Student: The target is small ubiquitin-related modifier from Plectus sambesii: MKCNVIKNLIDQLNKVQISAASQSAPAAAASVATTTIKSGQRSITVKVIDQDGRQIEFQMNYDSKLGRVMTQYAARKGMPVKSLKFSFDGVRVQEEHTPEFFDMEDGDIIEVFHLTEGGCY

The starting binder is an antibody Fv: VH: EVKLEESGGGLVQPGGSMKLSCAASGFTYKRFLINWVRQSPEKGLEWVAEIIAYIDFIAIYYAESVKERFTILRDDSKSSVYLQMNSLRAEDTGIYYCSRNKPSPGVNIDGIMHVWGAGTTVTVSS VL: DIQMTQSPTSLSASVGETVTITCRTSENIYKQLTWYQQKQGKSPQVLVYNYKKLADGVPSRFSGSGSGTQYSLKINSLQPEDFGTYYCQHQFGGGPTFGGGTKLEIK

Modelled complex:
């Protein structure tokens, strides 16, 4: 794959965006019920939907890292994970994030976008 | 040798529900890609749903014609994948196969359906 | 989902003839195409994968070709065991959808 120049650009963009994305993480303010959530025992379904409305559904532990979902999505699509941007409620998803971090519910949607500056196929 | 056996088909009325089973033997159940495929005289082979299982997560994808009505379930203790079918319609009638990719030594999983079961027949008719 | 359009729907040919079946896709599938053969009363079997690679035990009279959104299966010198139904299918991404099939019948 002949993507070296493009990879350098993507790496620079990711470096800048990492610091910006951390500021908009939704505070998982406990909004209502005094529900106790037990980490590691709860499974959740998360949907990843692209710009064309195509989706892949993932079942994972509530406290598992979304980085694994991002990597598998990219592999299934035949794309470098660094060429993709994943977003939940307007917040960029980082590899260390979890459904618990975002206080996700079953069926919640992560949107995925191509980084259009010369992405590799 | 990997073997697949479908079961659970039969006659059901429109609007009804049915659960198909795909029992697997002869493979490591840690990492696999299984598809449900149905066949009718009118449409031939029609992909229905796909499950990709890794140790720490599962990816599932559905055909547009069945999403929100069909659900893939799994039971690791029985080495089985299920297809829960709800709100059945006449056009869901057909032979349902499960199929699996060939085991690979690498991390890549392809969607090539190397292993097929014999199929189980679903008839949606009043 | 990627739409797979297969032609012809049916084809009559004699033993010894050469036939070609085509498969068109609604978007580029980057050569991730598989051909299946199904004999009457049996489950489908992989015939050609990665658009041109023959599955184990498949005779060399079968060949696949194509790129982008257009692919072909060619069968040289048809034999009696080649009659049946042929399906194309992609593995590029999303759902691995099938073409509508081509029934190859003896003339």
């Amino acid at each position: 794959m002949k993507c070296n120049v493009i990879k350098n650009l993507i790496d620079q963009l990711n470096k800048v965006q990492i610091s910006a994305a951390s500021q908009s993480a939704p505070a998982a303010a406990a909004s209502v019920a005094t529900t106790t959530i037990k980490s590691g025992q709860r499974s959740i379904t998360v949907k990843v939907i692209d710009q064309d409305g195509r989706q892949i559904e993932f079942q994972m532990n509530y406290d598992s890292k979304l980085g694994r979902v991002m990597t598998q999505y990219a592999a299934r699509k035949g794309m470098p994970v660094k060429s993709l941007k994943f977003s939940f409620d307007g917040v960029r998803v980082q590899e260390e994030h979890t459904p618990e971090f975002f206080d996700m519910e079953d069926g919640d949607i992560i949107e995925v976008f191509h980084l259009t500056e010369g992405g590799c196929y | 040798e990997v073997k697949l056996e479908e079961s659970g088909g039969g006659l059901v009325q429109p609007g009804g529900s049915m659960k198909l089973s795909c029992a697997a033997s002869g493979f490591t159940y840690k990492r696999f890609l299984i598809n449900w495929v149905r066949q009718s005289p009118e449409k031939g082979l029609e992909w229905v749903a796909e499950i990709i299982a890794y140790i720490d997560f599962i990816a599932i994808y559905y055909a547009e014609s069945v999403k929100e009505r069909f659900t893939i379930l799994r039971d690791d203790s029985k080495s089985s994948v299920y297809l829960q079918m709800n709100s059945l319609r006449a056009e869901d009638t057909g032979i349902y196969y499960c199929s699996r990719n060939k085991p690979s030594p690498g991390v890549n999983i392809d969607g090539i359906m190397h292993v097929w079961g014999a199929g189980t027949t679903v008839t949606v008719s009043s | 989902d990627i739409q797979m359009t297969q032609s012809p729907t049916s084809l009559s040919a004699s033993v010894g003839e050469t036939v070609t079946i085509t498969c068109r896709t609604s978007e580029n599938i980057y050569k991730q195409l598989t051909w299946y053969q199904q004999k009457q009363g049996k489950s489908p079997q992989v015939l050609v994968y990665n658009y041109k690679k023959l599955a184990d035990g498949v005779p060399s009279r079968f060949s696949g070709s194509g790129s982008g959104t257009q692919y072909s299966l060619k069968i040289n010198s048809l034999q009696p065991e080649d009659f049946g139904t042929y399906y194309c299918q992609h593995q590029f991404g999303g759902g691995p959808t099938f073409g509508g099939g081509t029934k190859l019948e003896i003339k």

Which part of the target matters here?

Tutor: The site takes in helical stretches between Ile6 and Ala25, a loop around Thr36, strand residues Gly53 to Met60, and a helix bearing Arg68, Gln72, Arg76 and Lys77. All structures and outcomes here come from computation, not measurement. Numbering runs sequentially along each chain, without an antibody scheme. The starting Fv, our first incumbent, has no reliable placement on the target.

Student: What does light-chain p.Pro96Gly do?

Tutor: It is predicted to be harmless but no improvement, so the incumbent stays. A rigid CDR-L3 residue becomes a flexible one, and the binding mode remains uncertain.

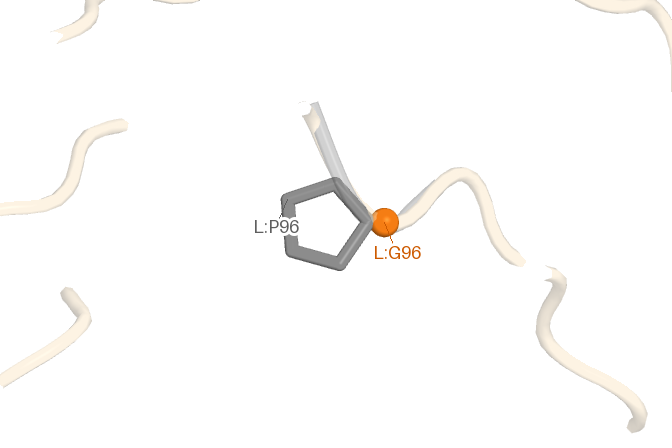
Light-chain p.Pro96Gly, old side chain gray and new orange, with no target residue (blue in close-ups) near enough to draw. Only one of the repeated predictions is pictured each time, with dashes for its possible hydrogen bonds; some don't hold up in repeat predictions, and the text doesn't count them.

Student: And heavy-chain p.Asp56Ser/p.Phe57Gln/p.Ala59Ser with light-chain p.Phe92Ile?

Tutor: Computed binding goes down, and the edits are dropped. CDR-H2 loses a charge and an aromatic ring, and CDR-L3 also loses a ring. Neither design docks convincingly, so contacts cannot explain the decline.

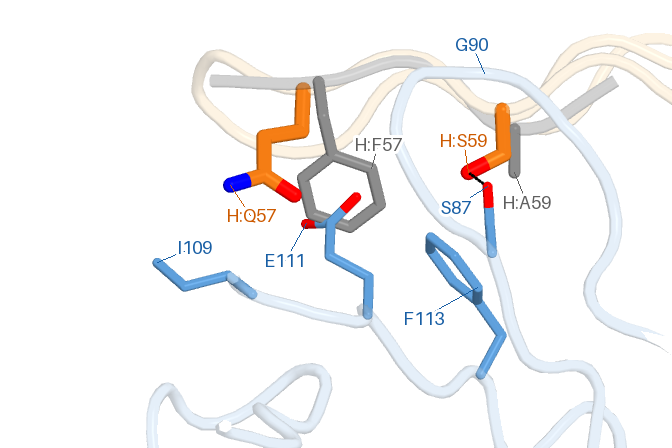
Heavy-chain p.Phe57Gln/p.Ala59Ser with target Ile109, Glu111 and Phe113.

Student: What about heavy-chain p.Tyr54Phe/p.Phe57Gly with light-chain p.Phe92Trp/p.Gly94Phe?

Tutor: The set is predicted to be tolerated, without a gain, and is not kept. Removing aromatic bulk from CDR-H2 and adding it to CDR-L3 leaves the placement unresolved.

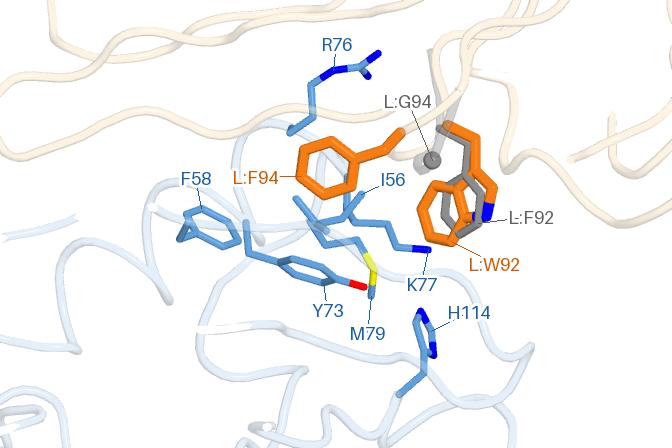
Light-chain p.Phe92Trp/p.Gly94Phe with target Ile56, Phe58, Arg76 and Lys77.

Student: How does heavy-chain p.Val107Glu/p.Ile109Met with light-chain p.Gly93Ser/p.Gly94Leu fare?

Tutor: This design is expected to enhance affinity and becomes the incumbent. A defined interface appears, with light-chain Leu94 against target Ile56 and light-chain Ser93 grazing target Arg76 and Lys77. The two new CDR-H3 residues make no lasting contact. Replacing two glycines may stiffen CDR-L3 while supplying a hydrophobic partner for the strand, though no edit can be credited alone.

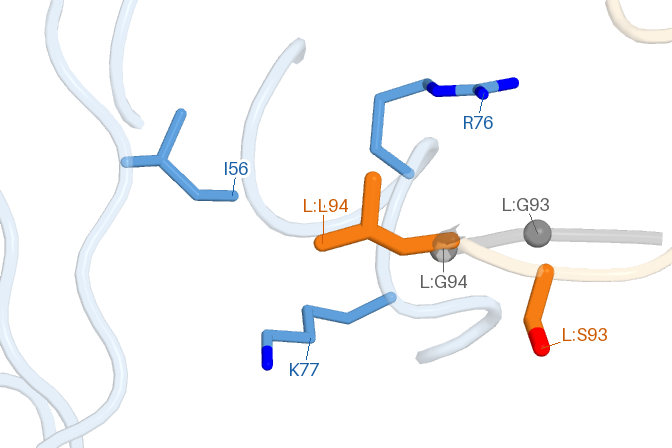
Light-chain p.Gly93Ser/p.Gly94Leu with target Ile56, Arg76 and Lys77.

Student: What comes of heavy-chain p.Ile55Met/p.Phe57His/p.Ala59Pro with light-chain p.Ser93Pro?

Tutor: It is predicted to be severely damaging, and the incumbent stands. Beforehand, heavy-chain Phe57 lies against target Phe58, Arg68 and Gln72, heavy-chain Ala59 meets that same Phe58, and heavy-chain Ile55 skims target Thr36 and Ile37. Afterwards, no dependable pose remains. Histidine is more polar than phenylalanine, and each proline restricts the backbone and removes an amide hydrogen; any of these could contribute.

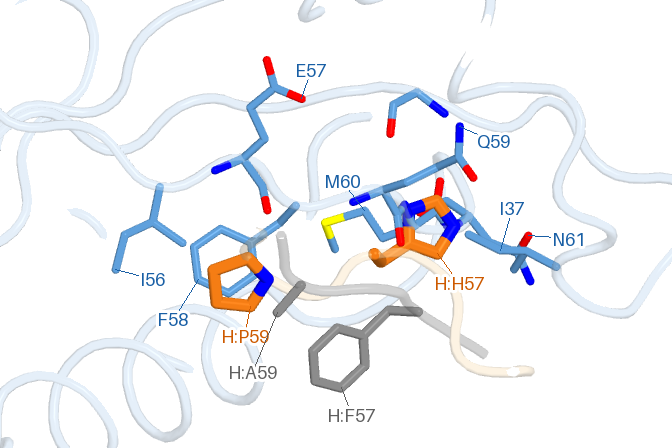
Heavy-chain p.Phe57His/p.Ala59Pro with target Glu57, Phe58, Gln59 and Met60.

Student: And heavy-chain p.Ile52Leu/p.Tyr54His/p.Phe57Ile with light-chain p.Leu94Ile?

Tutor: These are expected to reduce affinity and are discarded. In the incumbent, heavy-chain Ile52 and Tyr54 only brush the helix around target Gln72, while heavy-chain Phe57 and light-chain Leu94 make closer contacts. The edited design has no trustworthy placement, suggesting that shape matters as well as hydrophobicity.

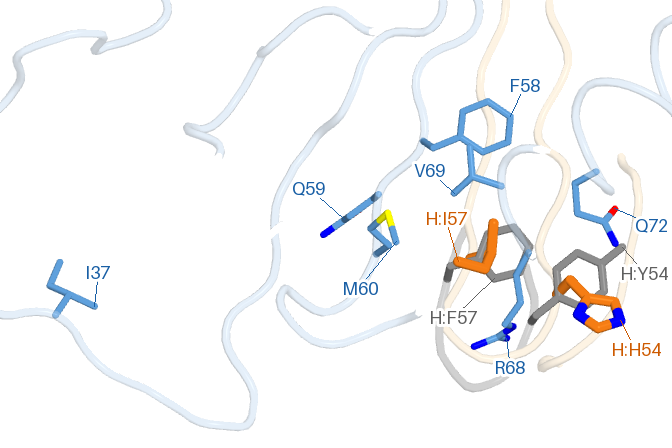
Heavy-chain p.Tyr54His/p.Phe57Ile with target Phe58, Arg68, Val69 and Gln72.

Student: What does light-chain p.Leu94Val do alone?

Tutor: It is predicted to destabilize the complex, so leucine stays. Leucine rests on target Ile56, whereas with valine the docking becomes uncertain. Valine is shorter and branches next to the backbone, so it may lack the reach or suit the loop less well.

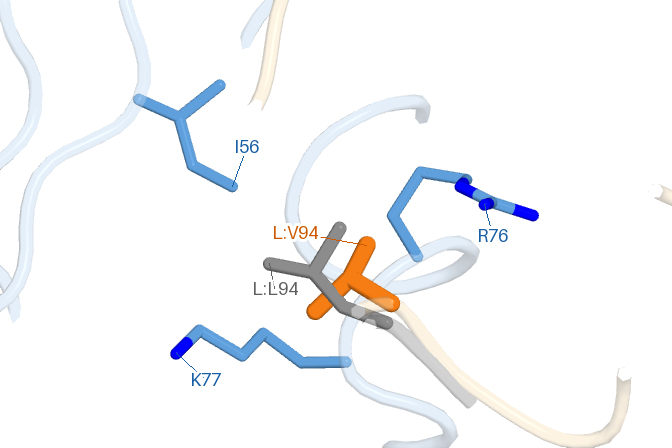
Light-chain p.Leu94Val with target Ile56, Arg76 and Lys77.

Student: How about heavy-chain p.Lys30Ser/p.Asn108Thr with light-chain p.Gln32Arg/p.Pro96Phe?

Tutor: Computed binding goes up, and all four edits carry forward. None of the old residues holds a steady contact. Now light-chain Phe96 leans on target Arg76, and light-chain Arg32, in CDR-L1, just reaches target Asn14; the two heavy-chain positions remain unengaged. The Fv also shifts, bringing light-chain Tyr30 onto target Ile6 and Ile10. Aromatic rings pair well with arginine and with aliphatic side chains, so both new ring contacts may help, but the edits are not separated.

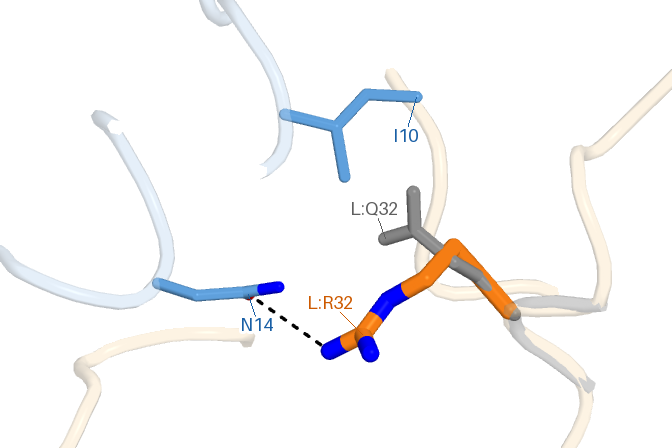
Light-chain p.Gln32Arg with target Ile10 and Asn14.

Student: What happens with heavy-chain p.Ile55Asp?

Tutor: The edit is predicted to be harmful and is left behind. This CDR-H2 isoleucine has no persistent target contact in the incumbent, yet with aspartate the pose is no longer reliable. Contacts do not explain that. A second negative charge beside heavy-chain Asp56 might disturb the loop.

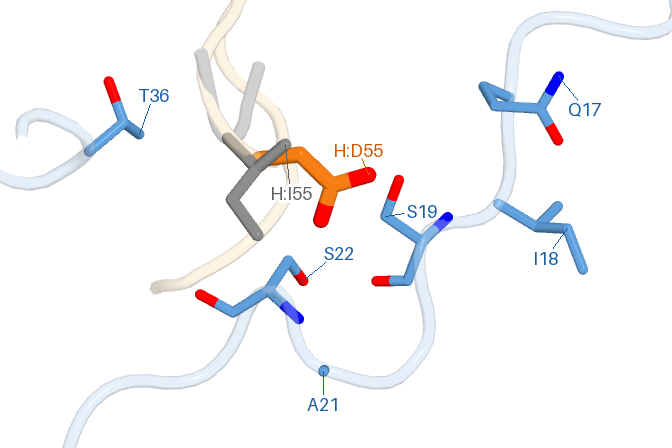
Heavy-chain p.Ile55Asp with target Ser19, Ala21, Ser22 and Thr36.

Student: And heavy-chain p.Tyr54Phe/p.Ile55Thr/p.Gly106Leu with light-chain p.Tyr30Arg?

Tutor: Computed binding goes down, leaving the incumbent in place. Heavy-chain Tyr54 hydrogen-bonds to target Gln72, and phenylalanine lacks its hydroxyl. Light-chain Tyr30 covers target Ile6 and Ile10, a greasy patch probably less suited to arginine. The other two positions have no steady contacts to lose. The design cannot be placed with confidence, and the blame cannot be divided.

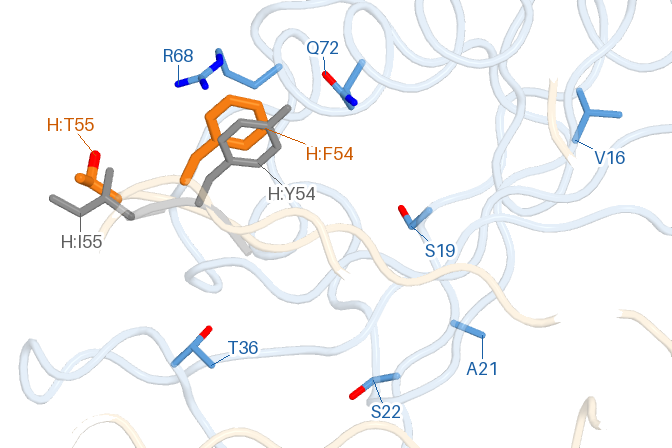
Heavy-chain p.Tyr54Phe/p.Ile55Thr with target Thr36, Arg68 and Gln72.

Student: What about heavy-chain p.Ile52Gly?

Tutor: It is expected to enhance affinity greatly, giving a new incumbent. Isoleucine makes only glancing contact with target Gln72 and Arg76, and glycine makes no steady contact. But the pose adjusts, so heavy-chain Tyr54 settles against target Gln72 and heavy-chain Phe57 gains target Val69. Removing bulk, or freeing the backbone, probably lets the neighboring CDR-H2 rings seat better on the helix.

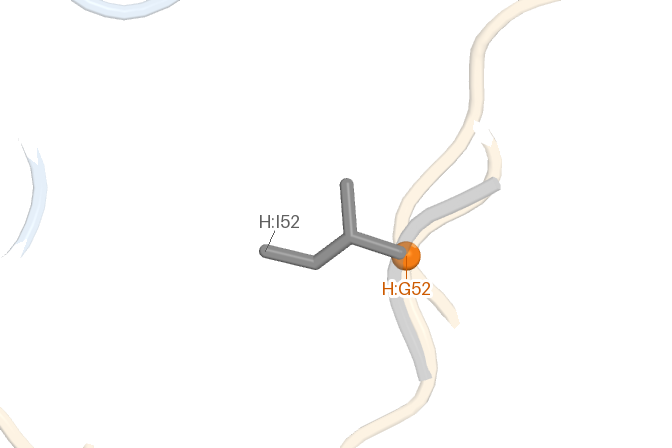
Heavy-chain p.Ile52Gly, with no target residue near enough to draw.

Student: How does heavy-chain p.Glu50Trp fare?

Tutor: It is predicted to be damaging, so glutamate remains. This CDR-H2 residue forms a salt bridge with target Arg76. Tryptophan lies against that arginine instead, the Fv moves, and light-chain Phe96 loses its own packing there. The arginine apparently prefers an acid and a ring to two competing rings.

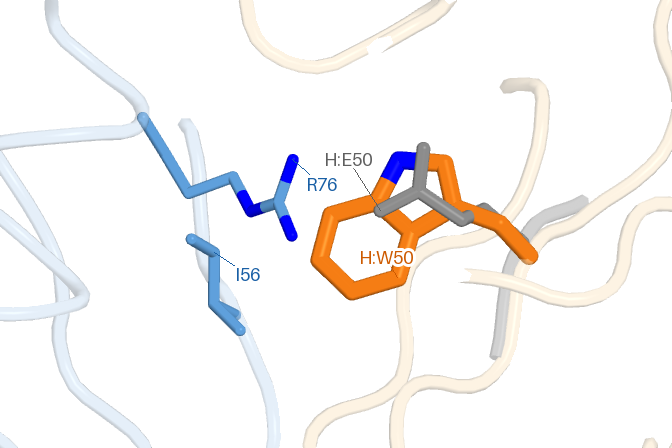
Heavy-chain p.Glu50Trp with target Ile56 and Arg76.

Student: And light-chain p.Gly95Pro?

Tutor: This is predicted to stabilize the complex and joins the incumbent. The position itself merely trades a faint contact with target Arg76 for one with target Arg54. As the pose shifts, however, heavy-chain Arg31, Glu64 and Met109 gain packing against target Gln23, Arg54 and Ala20, respectively, while light-chain Leu94 loses its packing against target Lys77. Proline likely acts indirectly, by fixing the shape of CDR-L3.

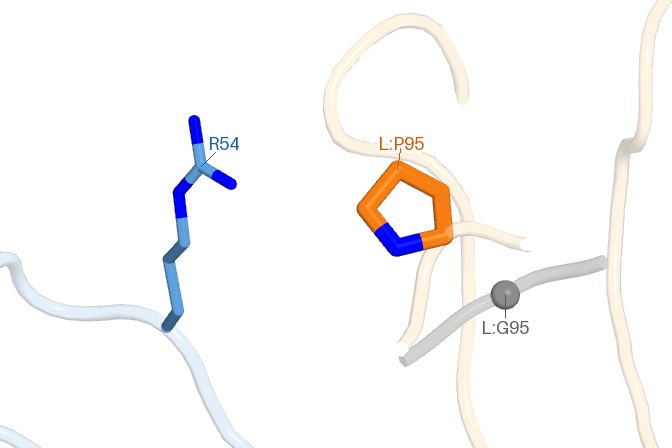
Light-chain p.Gly95Pro with target Arg54.

Student: What comes of heavy-chain p.Tyr54Phe/p.Glu107Ile with light-chain p.Tyr30Arg/p.Phe96Leu?

Tutor: Computed binding goes down sharply, and none is kept. Heavy-chain Phe54 still meets target Gln72, but without tyrosine's hydrogen bond or its packing on target Ala20. Heavy-chain Ile107 gives up slight contacts with target Ala21 and Ser24. Light-chain Arg30 leaves target Ile6 and Ile10, and light-chain Leu96 only grazes target Arg76.

The pose also moves, costing heavy-chain Arg31 its packing on target Gln23, and heavy-chain Met109 both its packing on target Ala20 and its backbone hydrogen bond to target Arg76. The drop probably reflects several losses together.

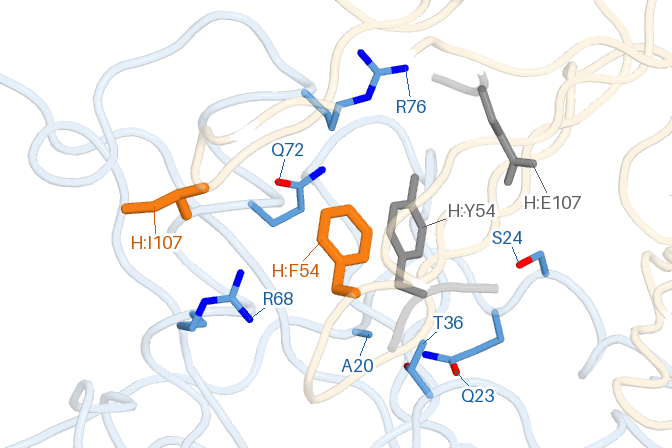
Heavy-chain p.Tyr54Phe/p.Glu107Ile with target Ala20, Ser24, Gln72 and Arg76.

Student: What does heavy-chain p.Phe57Glu do?

Tutor: It is predicted to be very harmful, and phenylalanine stays. The ring nestles among target Phe58, Met60, Arg68, Val69 and Gln72; with glutamate, no credible pose emerges. Despite the nearby arginine, this largely nonpolar pocket seems a poor place to bury a charge.

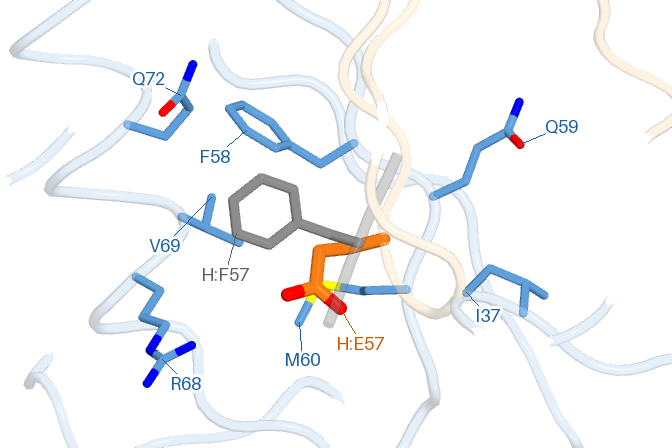
Heavy-chain p.Phe57Glu with target Phe58, Met60, Arg68, Val69 and Gln72.

Student: Which design is best overall?

Tutor: The incumbent reached with light-chain p.Gly95Pro, whose computed binding is far above the start's and whose interface is confidently modelled. Altogether it carries heavy-chain p.Lys30Ser/p.Ile52Gly/p.Val107Glu/p.Asn108Thr/p.Ile109Met and light-chain p.Gln32Arg/p.Gly93Ser/p.Gly94Leu/p.Gly95Pro/p.Pro96Phe.

Its sequence is: VH: EVKLEESGGGLVQPGGSMKLSCAASGFTYSRFLINWVRQSPEKGLEWVAEIGAYIDFIAIYYAESVKERFTILRDDSKSSVYLQMNSLRAEDTGIYYCSRNKPSPGETMDGIMHVWGAGTTVTVSS VL: DIQMTQSPTSLSASVGETVTITCRTSENIYKRLTWYQQKQGKSPQVLVYNYKKLADGVPSRFSGSGSGTQYSLKINSLQPEDFGTYYCQHQFSLPFTFGGGTKLEIK

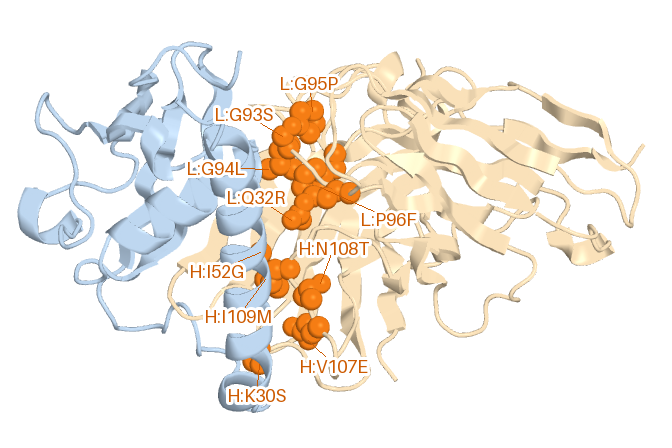
The whole final complex, target pale blue and binder pale orange, with side chains that differ from the start as orange spheres.

Student: So what does this target want from a binder?

Tutor: The predictions favor surrounding target Arg76 with an acid at heavy-chain 50, a ring at light-chain 96, and backbone hydrogen bonds from heavy-chain Met109 and light-chain Leu94. They favor phenylalanine at heavy-chain 57, between the target's strand and helix, and tyrosines at heavy-chain 54 for target Gln72 and light-chain 30 for target Ile6 and Ile10, although neither tyrosine is edited alone.

In the final model, heavy-chain Ile58 and Ile60 also pair their backbones with target Gln59 and Glu57. Heavy-chain Asp56 and light-chain Asp1 form salt bridges with target Arg68 and Arg54, and light-chain Phe92 covers target Leu9 and Leu13.

Loop shape appears to matter too: the predictions favor glycine at heavy-chain 52, leucine at light-chain 94 and proline at light-chain 95. They argue against acids at heavy-chain 55 or 57, valine at light-chain 94, and trading the heavy-chain Glu50 salt bridge for tryptophan's bulk.